Target, a hydrolase from Escherichia coli: MLQFRIAASRPSVTVSAVNIGSMFRNGWENNVKSIDALPYVEAGSNARTSDISSGEYAVMPLAPMKESDAPNEELRQAWEYYHTPRAQYPTAPGYATLRSLNQIITYDAYHMAEVYLTQPMQIVAGSQAGSKWMSDDLYDRASSQDKRYHIVEGANHMDLYDGKAYVAEAISVLAPFFEETL

Starting design, a 74-residue minibinder: PFRLVFFSSTDPNGNPTVMLLIDRDTRLVIFALFDADGEKATFYRVDKDSGKPEELESNMSLDEFLKKHGIKLR

Predicted complex (target, then binder):
């Protein structure tokens, strides 16, 4: 799971942005209208009840554990990154509690960005990332006078974590940005 | 002096995947690509004219890299 990070110091940088609340409300590729969140709300409510009787927290994987479990290409790419030798490791927790879904669905990582996100900012996203719409959304909502958006042609969401050429392209944009704004 | 100006992470433990270090005095740019567990990385220098990454070190922790190269972060 990618955590959205806003640097504690100015300026602000985001690469392959994720808004996890929006992911559950609208789907990974923004291809789901809003009402599809109800099954997740129901699952969270049921887990709250069953967790009490069982004494354990039910969990869900954050990326499909098997390729065949992936409902679309974006989640297949997440499986390939997190659960194969590309980036797997034994101690990484890849789970969320089911009971937390009710809170996650109402969560907005970009909350109040239209008002408070005013520092210079640079966004980088891959052209083939299903999550690009979340970067688009951050860019649109930020109030920064100096906001920049660079697209790495050919990269998917995961490629900006470990793809040497794609990361080098991102760095070629980020380094001058920091030199200008720090 | 080098400053850590950016890092990214893919899990709730905060293990890094990419770090970017910039020395504003010399304008040297270094980035690191970390292993899945965030402990060891490959470190690259970026040629500003070509943008081409040149590998400096591999299979090395951040602390080992900083120590070997006499780098103090600020």
């Amino acid at each position: 799971m990618l955590q959205f990070r806003i640097a504690a110091s100015r300026p602000s940088v985001t690469v392959s942005a994720v808004n996890i609340g929006s992911m559950f409300r609208n789907g990974w590729e923004n291809n789901v209208k809003s009402i599809d969140a109800l099954p997740y709300v129901e699952a969270g409510s049921n887990a709250r009840t069953s967790d009490i009787s069982s004494g354990e927290y039910a969990v869900m994987p954050l990326a499909p554990m098997k390729e065949s479990d992936a409902p679309n290409e974006e989640l297949r790419q997440a499986w390939e990154y997190y659960h194969t030798p590309r980036a797997q490791y034994p101690t990484a927790p890849g789970y969320a509690t089911l009971r937390s879904l009710n809170q996650i669905i109402t969560y907005d990582a970009y909350h109040m960005a239209e008002v408070y996100l005013t520092q210079p900012m640079q966004i980088v996203a891959g052209s083939q990332a299903g999550s690009k719409w979340m970067s688009d959304d951050l860019y649109d909502r930020a109030s920064s006078q100096d906001k920049r958006y660079h697209i790495v042609e050919g990269a998917n969401h995961m490629d900006l974590y470990d793809g040497k050429a794609y990361v080098a392209e991102a760095i070629s944009v980020l380094a001058p940005f920091f030199e200008e704004t720090l | 002096p080098f400053r850590l100006v950016f890092f990214s992470s893919t899990d709730p433990n905060g293990n890094p995947t990419v770090m970017l270090l910039i020395d504003r005095d010399t304008r040297l740019v270094i980035f690191a690509l970390f292993d899945a567990d965030g402990e060891k990385a490959t470190f690259y220098r970026v040629d500003k004219d070509s943008g081409k990454p040149e590998e400096l070190e591999s299979n090395m922790s951040l602390d080992e890299f900083l120590k070997k190269h006499g780098i103090k972060l600020r």

All structures and effects described here are predictions, with no binding measurements behind them.

## Variant 1: L33R

The starting design serves as the current lead. Its Leu33, on the third strand, rests against target Lys164 and Val167, and L33R replaces it with arginine. Predicted binding is greatly reduced, and no reliable binding mode emerges. A long, positive side chain probably suits neither the nonpolar valine nor the like-charged lysine. The mutation is dropped.

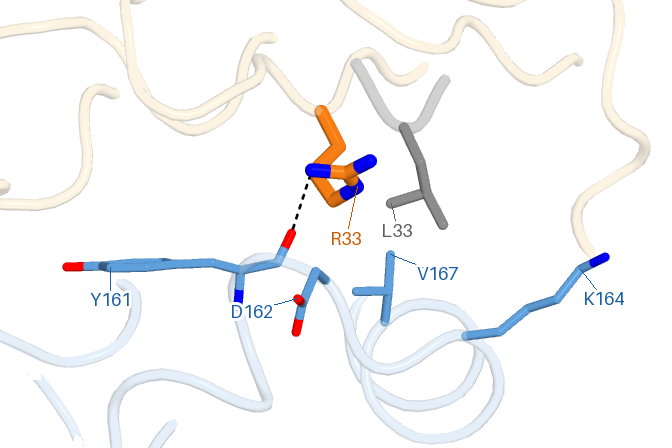
L33R, with the old side chain in gray, the new one in orange and target residues, including Lys164 and Val167, in blue. Throughout, dashed lines are the polar contacts of just the one model drawn; the description keeps to bonds found in a majority of the models.

## Variant 2: D11Y

Binder Asp11, in a loop, hydrogen-bonds to target Tyr89. D11Y puts an aromatic ring in its place. The variant is a poorer predicted binder. Tyr11 lies against target Tyr81 and Ala87, but the hydrogen bond disappears and binder Thr10 loses touch with target Tyr81 and Tyr82. The new packing apparently fails to repay these losses, so aspartate stays.

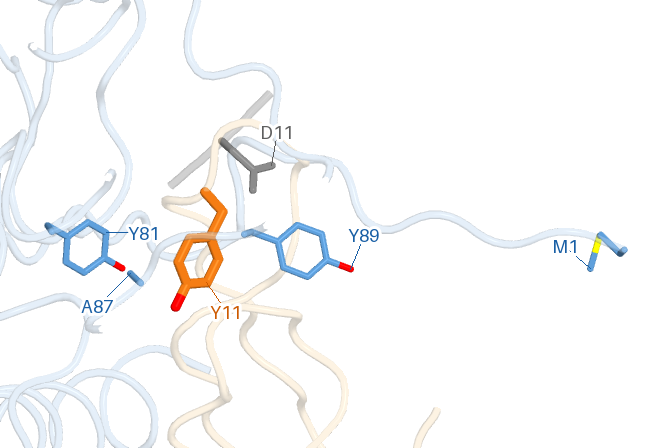
D11Y near target Tyr81, Ala87 and Tyr89.

## Variant 3: V5W

On the binder's first strand, Val5 touches target Phe178 and Leu182. V5W introduces the much larger tryptophan, and predicted binding is reduced. Trp5 finds no lasting partner and the binder moves: its Leu33 reaches target Asp162, while its Thr10 leaves target Tyr81 and Tyr82. The double ring may fit poorly here, and valine is kept.

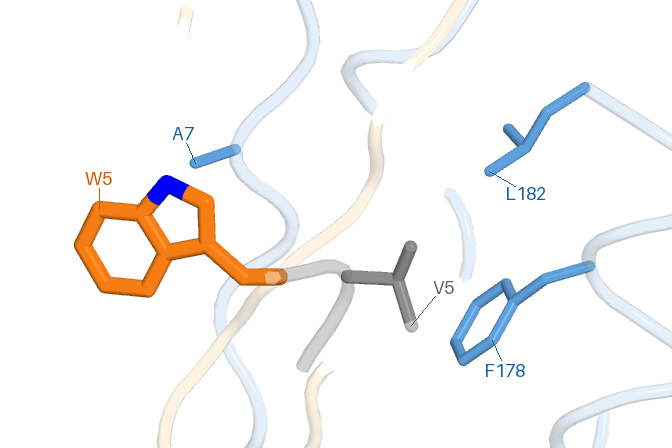
V5W with target Phe178 and Leu182.

## Variant 4: P12D

Binder Pro12, a loop residue, only grazes target Gln3 and Pro93. With P12D, predicted binding is improved. The binder repositions, and Asp12 lies against target Tyr82 and forms a backbone hydrogen bond with it. Binder Asp11 gains target Tyr82 and Tyr161, and binder Ser9 gains target Leu2, although binder Thr10 and Val5 give up some packing. Removing proline frees a backbone NH and loosens the loop, which may help it settle against the tyrosines. This variant becomes the current lead.

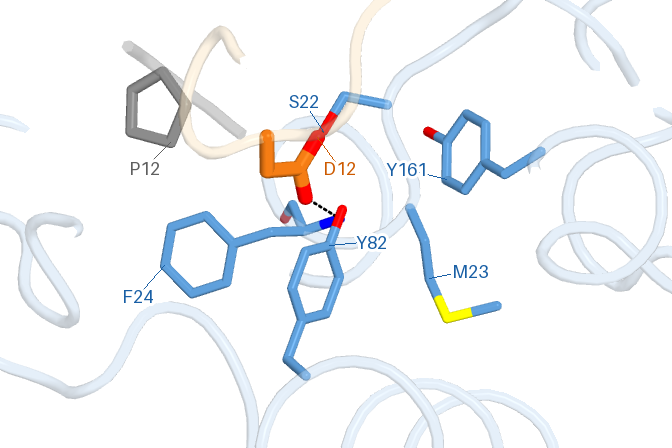
P12D near target Tyr82 and Tyr161, with the old binder superimposed on the new pose.

## Variant 5: V5Y

In the current lead, binder Val5 touches target Leu182. V5Y substitutes tyrosine, and predicted binding is essentially unchanged. Tyr5 keeps that contact. Binder Asp11 gains a hydrogen bond to target Tyr81, while binder Arg24 loses its hold on target Leu182, changes that may offset each other. This ring is tolerated where tryptophan, in an earlier lead, was not, but it is not adopted.

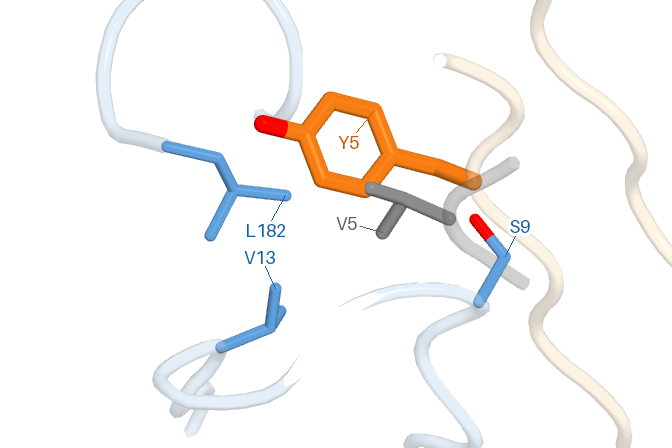
V5Y beside target Leu182.

## Variant 6: L33Y

Binder Leu33 now contacts target Asp162, Lys164 and Val167. L33Y exchanges it for tyrosine. The result is a far poorer predicted binder that cannot be placed on the target with confidence. Since tyrosine is uncharged, the loss with arginine may also reflect size and shape. Leucine stays.

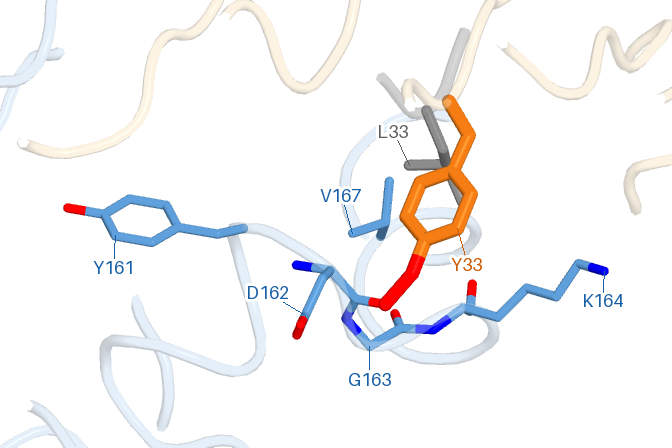
L33Y among target Asp162, Lys164 and Val167.

## Variant 7: F7M

Phe7, on the binder's first strand, sits against target Ile6 and Phe178. F7M replaces its ring with methionine. Predicted binding is improved. Met7 touches target Phe4, Val15 and Phe178. Elsewhere, binder Asp11 hydrogen-bonds to target Tyr81, and binder Arg24 meets target Glu179, hydrogen-bonding to its backbone. A flexible nonpolar chain plausibly follows this surface better than a rigid ring. F7M joins P12D in the current lead.

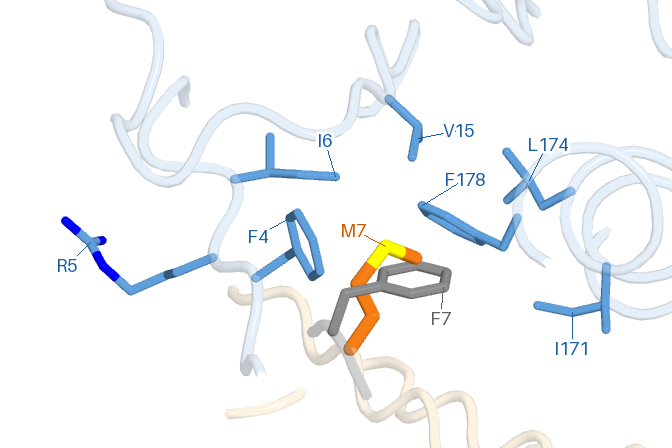
F7M with target Phe4, Ile6, Val15 and Phe178.

## Variant 8: Y44L

Binder Tyr44, on the fourth strand, leans on target Lys164. Y44L swaps it for leucine. Predicted binding is sharply reduced, leaving no dependable model of the complex. An aromatic face can cover a lysine's hydrocarbon stem and interact favorably with its charge, which leucine may be unable to match. Tyrosine could also support the binder's own fold, and it is retained.

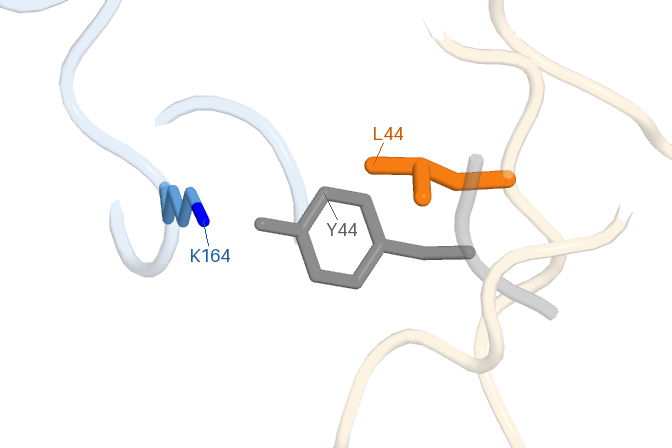
Y44L next to target Lys164.

## Variant 9: L4M

Leu4, on the binder's first strand, has no persistent contact with the target. L4M leaves predicted binding much as it was. Met4 also finds no partner, though binder Met7 picks up target Ile6. A conservative exchange outside the contact surface probably has little to act on, and it is not kept.

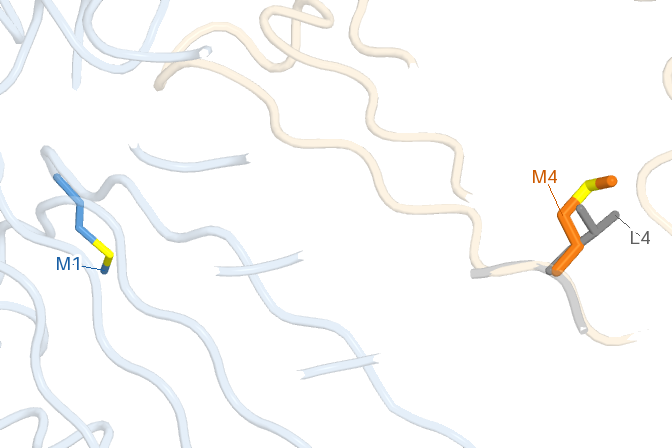
L4M with target Met1.

## Variant 10: L20Q

From the second strand, binder Leu20 nestles against target Ile171 and Phe178. L20Q introduces glutamine, similar in size but polar. This variant is a much poorer predicted binder, with no reliable placement on the target. Burying an amide against nonpolar side chains would probably cost it hydrogen bonds to water without replacing them. Leucine remains.

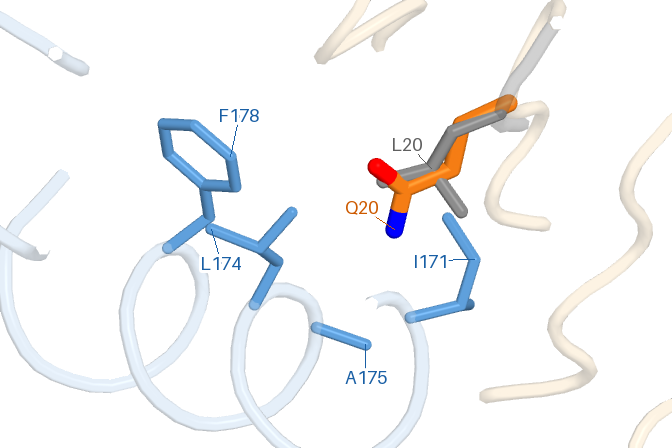
L20Q facing target Ile171, Leu174 and Phe178.

## Variant 11: N13F

Binder Asn13, in the same loop as Asp12, touches target Tyr82 and Ala92. N13F turns it into phenylalanine, giving a better predicted binder. Phe13 fits against target Leu62, Tyr82 and Pro93, a largely nonpolar group that suits a ring. Binder Asp12 gains hydrogen bonds to target Tyr82, His157 and Tyr161, while binder Asp11 loses its bond to target Tyr81. The ring may both bury surface and steady the loop so that its neighbor lines up with polar partners. N13F is added to the current lead.

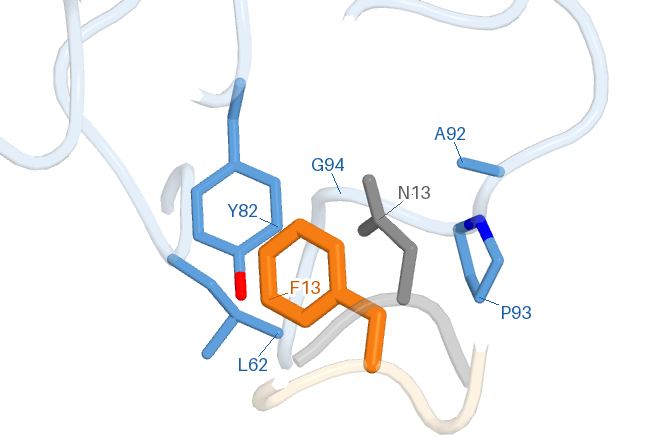
N13F among target Leu62, Tyr82, Ala92 and Pro93.

## Variant 12: F6M

Binder Phe6, on the first strand, touched target Val13, Val15 and Phe178 at the start but has no regular partner in the current lead. With F6M, predicted binding is about the same. Met6 makes no lasting contact either, though binder Phe2 meets target Arg10 and binder Met7 meets target Phe4 and Ile6. The exchange that helps at position 7 probably does little here because this side chain no longer faces a partner. It is set aside.

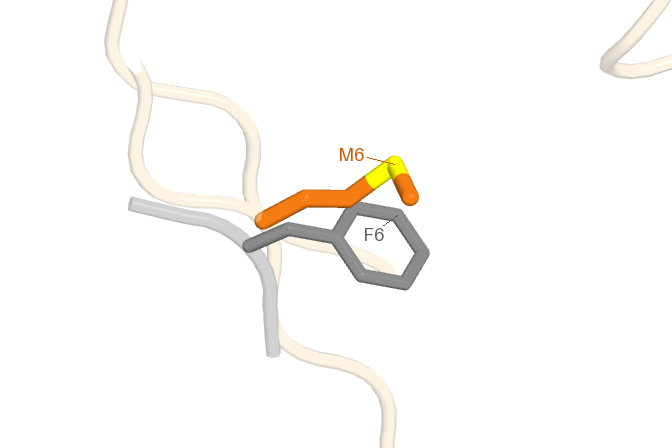
F6M, with no target residue close enough to be drawn.

## Variant 13: F2V

Phe2, in a loop at the binder's N terminus, makes no consistent target contact. F2V shrinks it to valine. Predicted binding is effectively unchanged. Val2 touches target Arg10, but this peripheral contact seems to add little, and the current lead stands.

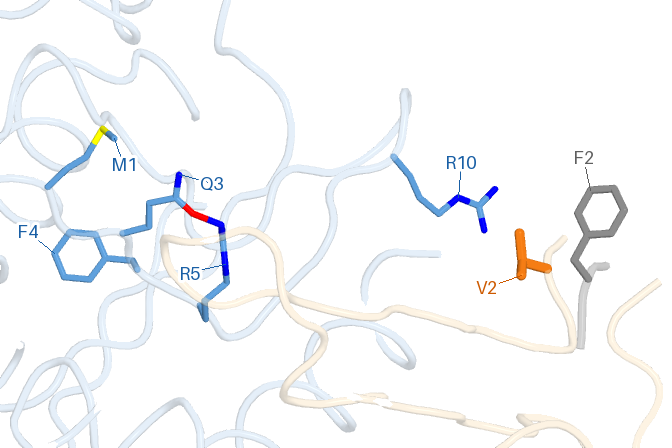
F2V near target Arg10 and the target's N-terminal residues.

## Variant 14: L33V

Binder Leu33 still spans target Asp162, Lys164 and Val167. L33V offers a shorter nonpolar side chain. Predicted binding is reduced, though less severely than with arginine or tyrosine. Of these partners, Val33 reaches only Asp162. Together, the substitutions suggest that this site needs leucine's reach but has little room for more. Leucine is kept.

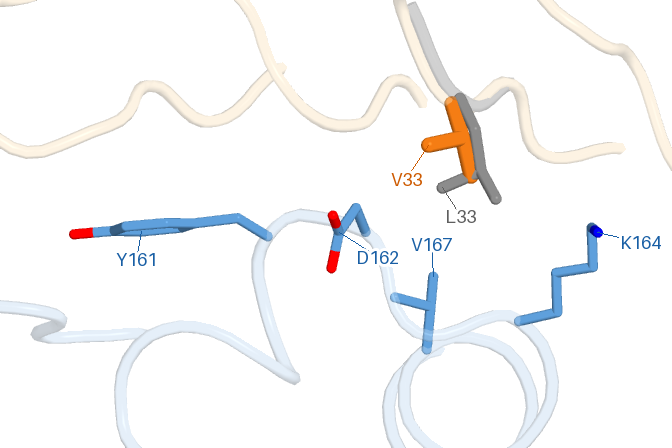
L33V with target Asp162, Lys164 and Val167.

## Variant 15: F2H

F2H places histidine at binder position 2, where phenylalanine has no stable partner. The variant is neither a better nor a poorer predicted binder. His2 also stays unengaged, and binder Arg24 loses its hydrogen bond to the backbone of target Glu179 at no evident cost. As with valine, the position seems to matter little, and the mutation is not carried forward.

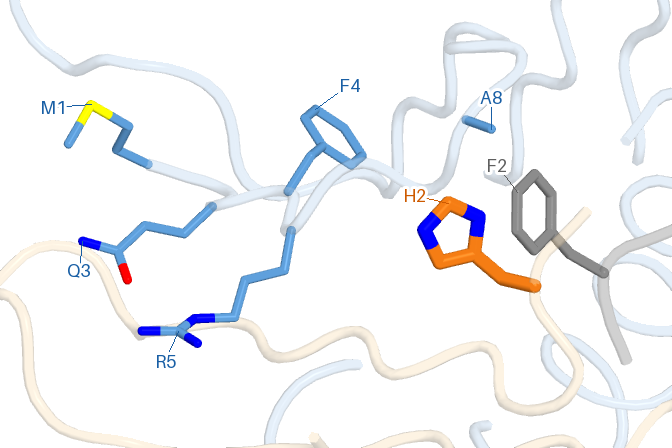
F2H near target Met1, Gln3, Phe4 and Arg5.

## The resulting design

The best design combines P12D, F7M and N13F. It is a far better predicted binder than the starting design, and its interface is modelled with confidence.

Final sequence: PFRLVFMSSTDDFGNPTVMLLIDRDTRLVIFALFDADGEKATFYRVDKDSGKPEELESNMSLDEFLKKHGIKLR

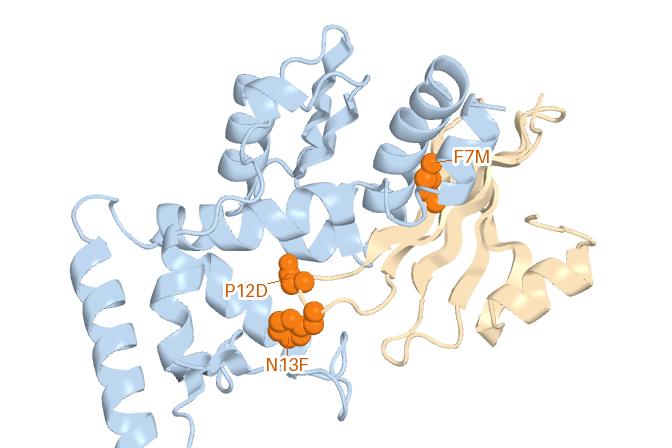
The whole final complex, with the target in pale blue, the binder in pale orange and the side chains that differ from the start as orange spheres.

## What the predictions favor

The predictions favor a nonpolar strand surface against the target helix bearing Val167, Ile171, Ala175 and Phe178. Binder Leu20 is central to it, with methionine preferred over phenylalanine at position 7. Binder Val18, Ile22, Val29 and Phe31 complete this surface, though their roles are untested. Around target Lys164, the preferred binder residues are a medium-sized leucine at position 33 and an aromatic tyrosine at 44.

In the binder's loop, the predictions favor aspartate at 11, aspartate at 12 to hydrogen-bond with target Tyr82, His157 and Tyr161, and phenylalanine at 13 to cover target Leu62, Tyr82 and Pro93. Binder positions 2, 4 and 6 tolerate the changes tried without benefit.

The substitutions predicted to weaken binding, and so to avoid, are polar glutamine at binder position 20, larger or shorter side chains at 33, leucine at 44, tryptophan at 5 and tyrosine at 11.